Q: A tyrosine is the only aromatic residue at this site on the MucBP domain-containing protein of Streptococcus suis, amid threonines, prolines and glycines. The binder is an antibody Fv.

The target sequence is: AHAPENGVVKEGEQTITYEYKEKVETPVVKTGSVVARYVIEGTEDEIADDKSVKPTDTPVDEPYGDTPPATITKDGKTYELVRTRTNEGDAPSNGTVVEGEQTITYEYKEKVETPV

The starting design is: VH: DVQLQESGPSLVKPSQTLSLTCSVTGDSIKIGFLSWIRKFPGNRLEYMGYVTDDGDTLYNPSLKSRISITRDTSKNQYYLDLNSVTTEDTATYYCANFNLGYWGQGTLVTVSA VL: DIVLTQSPATLSVTPGNSVSLSCRASQSVNKYLHWYQQKSHESPRLLIKAASTLESGIPSRFSGSGSGTDFTLSINSVETEDFGMYFCQQSLQALFTFGGGTKLEIK

This is the structural model for those sequences.
Amino acid sequence: AHAPENGVVKEGEQTITYEYKEKVETPVVKTGSVVARYVIEGTEDEIADDKSVKPTDTPVDEPYGDTPPATITKDGKTYELVRTRTNEGDAPSNGTVVEGEQTITYEYKEKVETPV
Amino acid sequence: DVQLQESGPSLVKPSQTLSLTCSVTGDSIKIGFLSWIRKFPGNRLEYMGYVTDDGDTLYNPSLKSRISITRDTSKNQYYLDLNSVTTEDTATYYCANFNLGYWGQGTLVTVSA
Amino acid sequence: DIVLTQSPATLSVTPGNSVSLSCRASQSVNKYLHWYQQKSHESPRLLIKAASTLESGIPSRFSGSGSGTDFTLSINSVETEDFGMYFCQQSLQALFTFGGGTKLEIK
């Protein structure tokens, strides 16, 4: 392949400085992802499919935000949102992407009829 | 470095639509999702909602039948429309970036007959 | 909604003294609690993010602590430019909410 080498001029040193072609590569961009999941309070039992909030290869520091449904219906039962879980390693519903996979965990409880 | 600035009318009559513009200058990559917040007389702050670069929105449930937040990416502008206003919508309106670290200067909107 | 309750509503202090402002959340927000200052006729200014991380450009006399439901903003050796309103805000859940504020005023 015919690829000429490129030179770079540095004016601040009052000299011309050449860079050789094989020296320059695009900077490696660190990436991450953000996934939301929906579990029964106090368990890891999922009640809905995971949601991709930010896909694989999202650049680090990209802002993200997610709003969970107030209720989820599964197998004829209605579950109500209780909280965004705050265990070690859980991500907030809003933030910035960090390297690796971040998981937002939303906890739900079954809505039960109120006793009279 | 990013700057946000709200613009629009300072006086709106009841039942009309309040329409505001947020203009963004500088490094717009720091915006992320663009938020609207208002401050009522008496210093209460209310988060109104946001729009993302992908056009996804979140609205405060107390406003969701009346609020629309949109964007024009070619102009780096974001818009707030609040329908059917009453005097209780009198407030200073702010736009802010995703982590509420950059705020516009605010614009007072008075709803009065 | 996550309710944030700030106390006291008003705090009078002589410049040079230190103060602490309280914010309590109705449910855990982990560390996703942020502090803002708002002076008269100005926009809110982010001071502390994620409970304890000082925002760039904010004087080191400001500090934040806490996690979960109890949070504190501390101002060591209050200066005259520090008087104004202080708000906490949570970002754990997407309907962001603010506290009612603490007015810091000269004694």

How do the two meet?

A: Numbering runs sequentially along each chain. HC and LC mark the binder's heavy and light chains, and unprefixed residues are the target's. HC F33 lies against that tyrosine, Y64, along with G65 and N94. HC F98 covers P63 and T96, while LC loops reach T84, T86 and the stretch from P92 to N94. Every structure and change in binding here is computed, with none of it measured.

Q: What does HC G101S with LC Q93D do?

A: The candidate ranks far better and becomes the reference, the design that later substitutions build on and are compared with. LC Q93 rests on T84 and hydrogen-bonds to its backbone. The shorter aspartate hydrogen-bonds to T84 too, and its own backbone bonds to N94. HC position 101 has no lasting target contact either way. A closer polar fit at LC 93 is plausible, but the pair shares the credit.

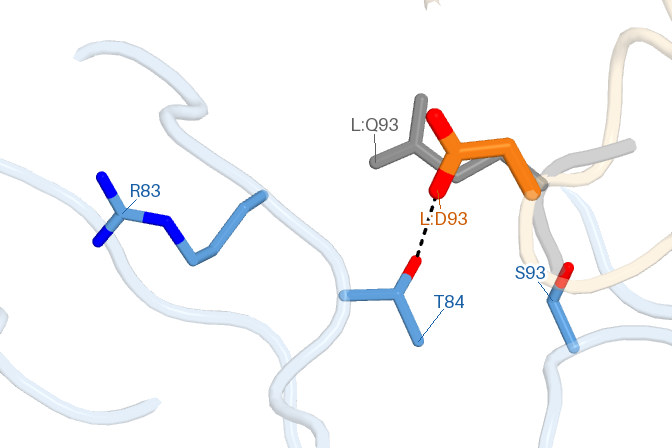
LC Q93D is shown with the old side chain in gray, the new one in orange, and target residues R83, T84 and S93 in blue. Only one of the repeated predictions is pictured each time, with dashes for its possible hydrogen bonds; only those that persist from model to model count as bonds in the text.

Q: How does HC N99I compare?

A: It ranks about the same, so the reference stands. Neither side chain keeps contact with the target. Elsewhere, packing is gained on P63, N94 and T86 and lost on T67 and T96, shifts that may cancel out.

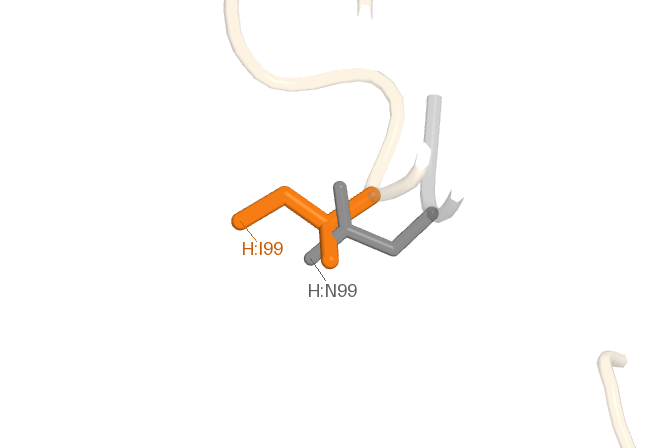
HC N99I is shown, with no target residue near enough to draw.

Q: And HC F98K with LC F96Y?

A: This candidate is predicted to bind far worse. In the reference, HC F98 sits on P63 and T96, and LC F96 on N94. The variant cannot be placed reliably, so its contacts are unknown. A charged lysine may be a poor partner for the proline ring, though the added tyrosine hydroxyl could also contribute.

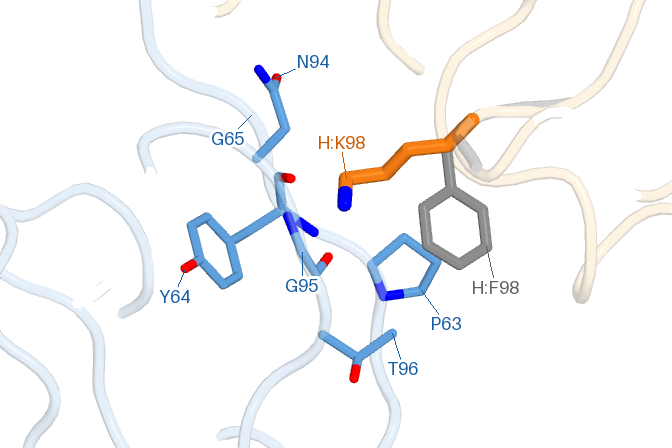
HC F98K is laid onto the reference pose, near P63, N94 and T96.

Q: What about HC F33S with LC Y32W?

A: The modelled interaction gets much weaker. HC F33 leans on Y64, whereas serine holds no steady contact. Tryptophan at LC 32 meets P92 just as tyrosine does. The missing HC ring is the likelier cause, although this pair alone cannot establish that.

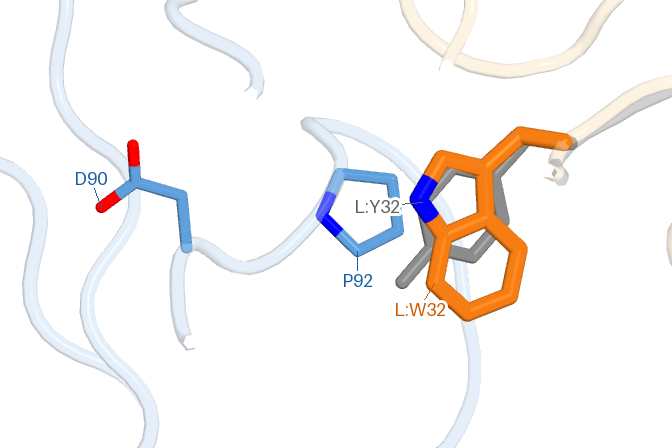
LC Y32W is shown beside D90 and P92.

Q: What happens with LC N30I/Y32R?

A: It ranks far worse. LC N30 touches T86 and LC Y32 touches P92 in the reference, but no dependable arrangement emerges for the variant. Aromatic faces often pair well with proline, so arginine may give up a useful fit. Its effect cannot be separated from the isoleucine's.

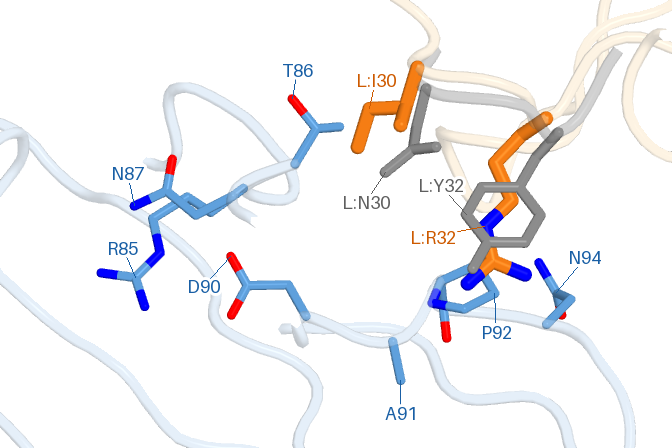
LC N30I/Y32R is overlaid on the reference pose, near T86, D90 and P92.

Q: And LC Y32L by itself?

A: Predicted binding is far worse. The tyrosine that lies on P92 is gone, and the position of the binder becomes uncertain. Since leucine is hydrophobic too, the inference is that this spot needs more than a greasy side chain, probably a flat ring.

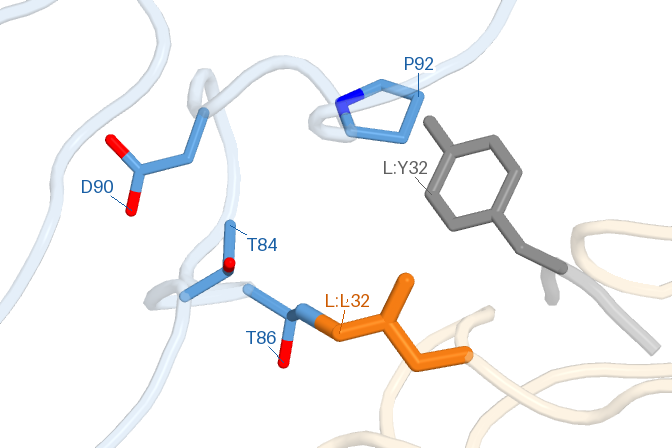
LC Y32L is shown with T84, T86, D90 and P92.

Q: How does LC A94H fare?

A: The modelled interaction gets stronger, and this candidate is the new reference. Alanine reaches only T67, while histidine spans T67 and P68 and makes a backbone hydrogen bond to N94. The larger ring seems to fill available space. Around it, HC Y50 gains a hydrogen bond to N94, HC F33 picks up P63, HC F98 trades T96 for N94, and HC L58 leaves T67, so some of the benefit may be indirect.

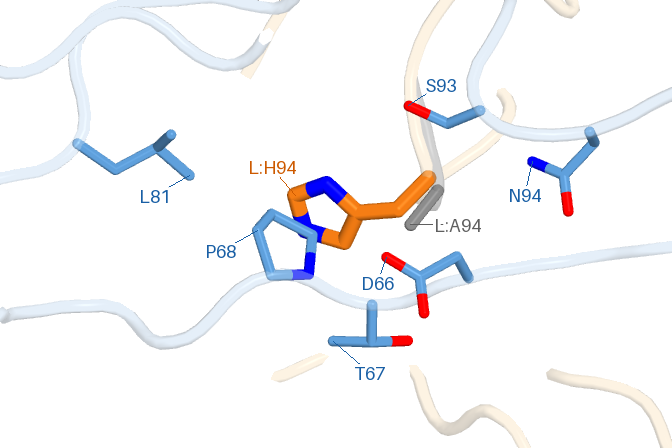
LC A94H is shown among T67, P68, S93 and N94.

Q: What does HC F33Q give?

A: A far worse ranking. Phenylalanine rests against P63 and Y64, but glutamine only grazes Y64, G65 and N94. The contacts of HC Y50 and HC F98 with N94 also disappear. A flexible amide apparently cannot replace the broad ring surface against this strand.

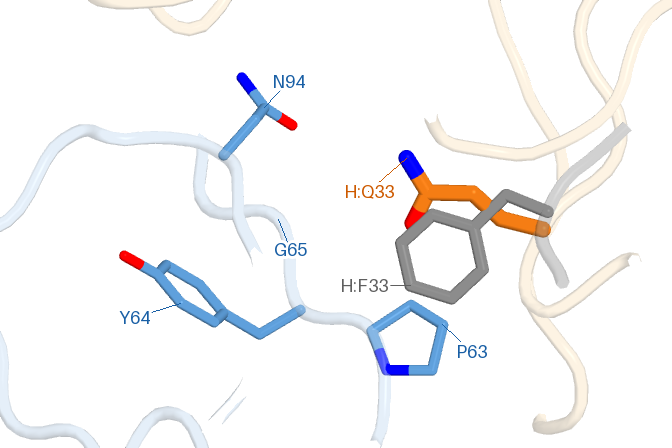
HC F33Q is shown with P63, Y64, G65 and N94.

Q: What about LC S91G?

A: It is predicted to bind worse. Both residues merely brush P92 and N94, so direct contacts do not explain it. Glycine may loosen the loop, which would fit the loss of the backbone hydrogen bond from LC H94 to N94.

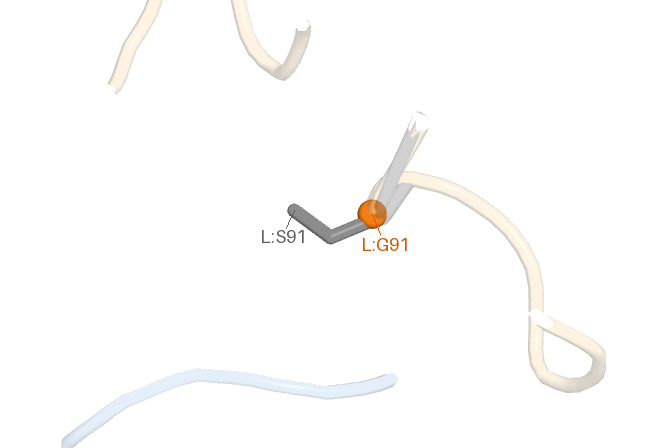
LC S91G is shown, with no target residue within drawing range.

Q: How does LC L92F/D93E come out?

A: This pair ranks far worse. Phenylalanine keeps the leucine's contacts with T84, T86 and P92 and its backbone bonds to S93, and adds R85 and A91. Glutamate keeps the backbone bond to N94 but loses the hydrogen bond to T84. LC S28 and LC N30 also let go of T86. Extra bulk may disturb the fit along these threonines, though neither substitution is isolated. Touching more of the target does not guarantee a better prediction.

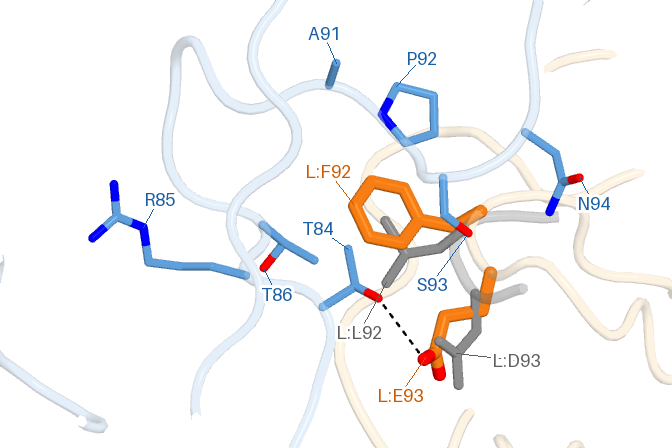
LC L92F/D93E is shown with T84, T86, P92, S93 and N94.

Q: And LC F96N?

A: The modelled interaction gets weaker. Phenylalanine presses against N94, which the smaller asparagine hardly reaches. HC Y50 and HC F98 lose N94 as well, although HC F33 gains it. Even beside a polar target residue, filling the space seems to count for more than offering another amide.

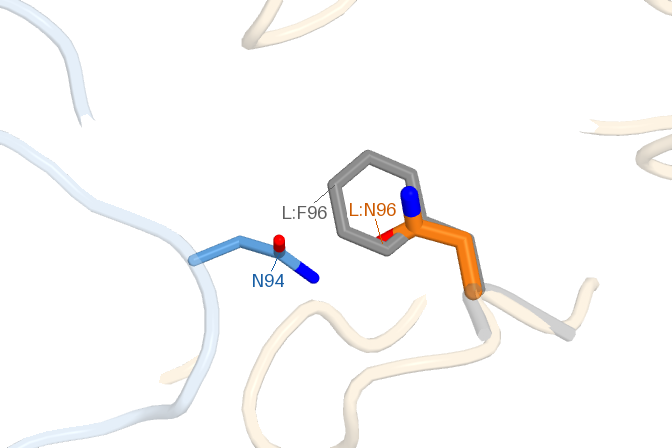
LC F96N is shown next to N94.

Q: What does LC Y32W do alone?

A: Predicted binding is essentially unchanged, and the reference keeps its tyrosine. Either ring lies on P92, which, set against the leucine result, supports a preference for aromatics. It also points to HC F33S as the main problem in the earlier pair, although the reference has changed since.

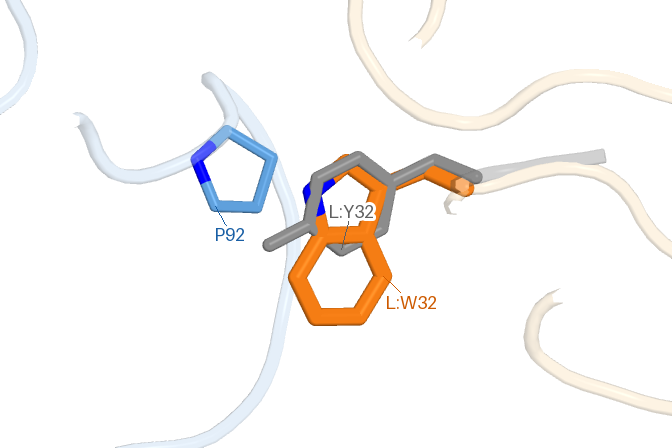
LC Y32W is shown next to P92.

Q: What about HC F33Y with LC N30Q?

A: The candidate is predicted to bind far worse. The reference has HC F33 on P63 and Y64 and LC N30 on T86, while the variant settles into no trustworthy pose. An extra hydroxyl or a longer amide side chain might crowd the interface, but there are no contacts to show which.

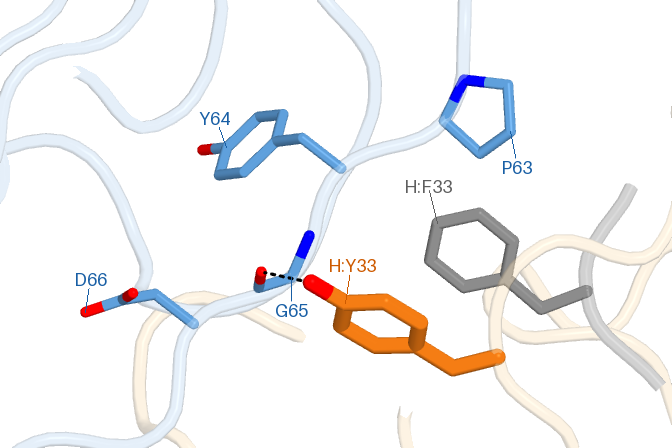
HC F33Y is shown with P63, Y64, G65 and D66.

Q: How does HC Y50R compare?

A: It ranks better and takes over as the reference. The tyrosine's hydrogen bond to N94 gives way to one from arginine to T67. HC F33 shifts from P63 toward G65 and N94, and HC L58 returns to T67, while HC F98 leaves N94 and LC S28 loses its packing against T86. A long hydrogen-bond donor plausibly suits the reach to T67. The site carries several acidic residues, but no salt bridge appears for this arginine.

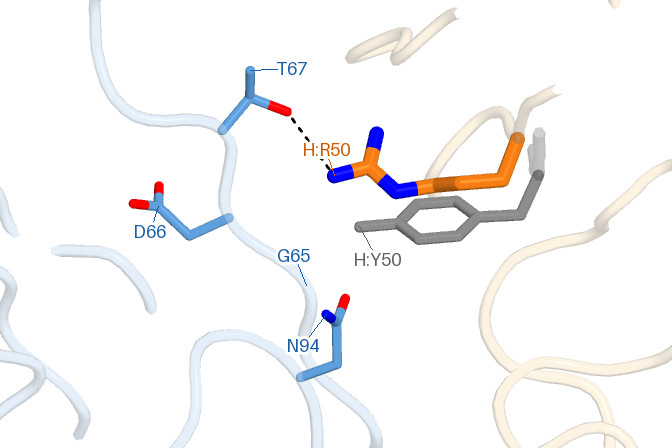
HC Y50R is shown with G65, D66, T67 and N94.

Q: What happens with HC F33G?

A: The modelled interaction gets far weaker. The ring covers Y64, G65 and N94, and glycine maintains no contact at all. HC F98 moves onto those residues and off T96, evidently without making up the loss. As with serine and glutamine, the likely problem is missing ring surface.

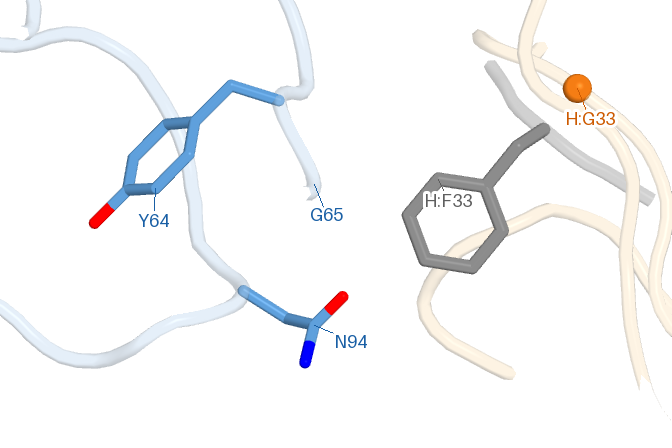
HC F33G is shown beside Y64, G65 and N94.

Q: And HC F98M?

A: It ranks far worse. Phenylalanine bridges P63 and T96, whereas methionine keeps only P63. A new hydrogen bond from LC N30 to the T86 backbone does not offset the change. Since an earlier reference improves while losing the T96 contact, the ring's breadth and rigidity may matter more than that contact alone.

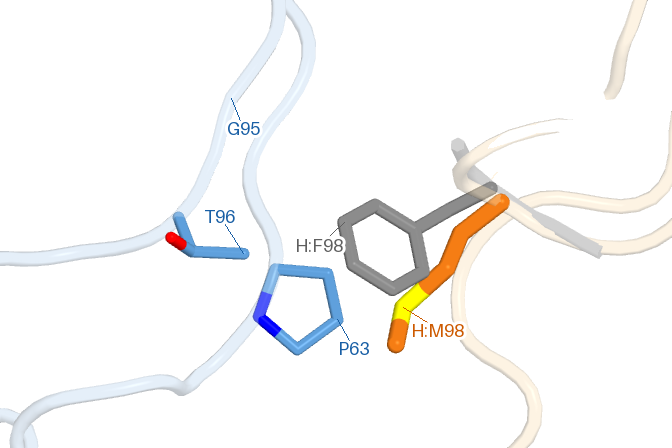
HC F98M is shown with P63, G95 and T96.

Q: Which design comes out ahead overall?

A: The one carrying HC Y50R/G101S and LC Q93D/A94H, which is predicted to bind far better than the start.

Its sequence is: VH: DVQLQESGPSLVKPSQTLSLTCSVTGDSIKIGFLSWIRKFPGNRLEYMGRVTDDGDTLYNPSLKSRISITRDTSKNQYYLDLNSVTTEDTATYYCANFNLSYWGQGTLVTVSA VL: DIVLTQSPATLSVTPGNSVSLSCRASQSVNKYLHWYQQKSHESPRLLIKAASTLESGIPSRFSGSGSGTDFTLSINSVETEDFGMYFCQQSLDHLFTFGGGTKLEIK

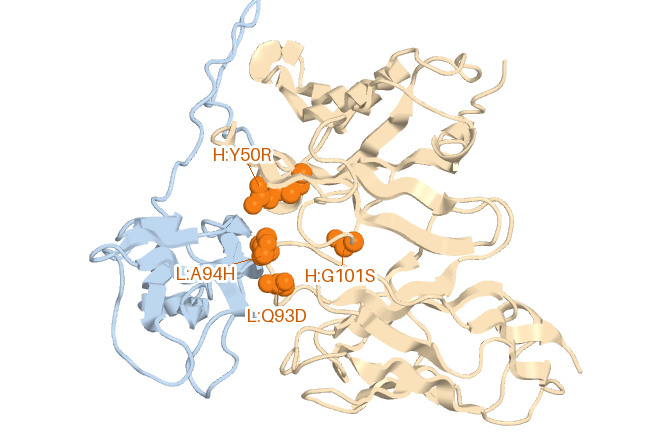
The whole final complex is shown with the target in pale blue, the binder in pale orange, and side chains that differ from the start as orange spheres.

Q: What does this target want from a binder?

A: The predictions favor rings over its proline- and glycine-rich surface: HC F33 on Y64, G65 and N94, HC F98 on P63 and T96, LC F96 on N94, and tyrosine or tryptophan at LC 32 on P92. Around them, they favor histidine at LC 94 against T67 and P68, and arginine at HC 50 bonding to T67. LC L92 pairs its backbone with S93, and the short LC D93 bonds to T84, though its gain is seen only together with HC G101S.

They disfavor replacing those rings with small or flexible side chains, even hydrophobic leucine at LC 32 or methionine at HC 98. They also argue against glycine at LC 91, enlarging LC 92 and LC 93 together, and combining HC F33Y with LC N30Q.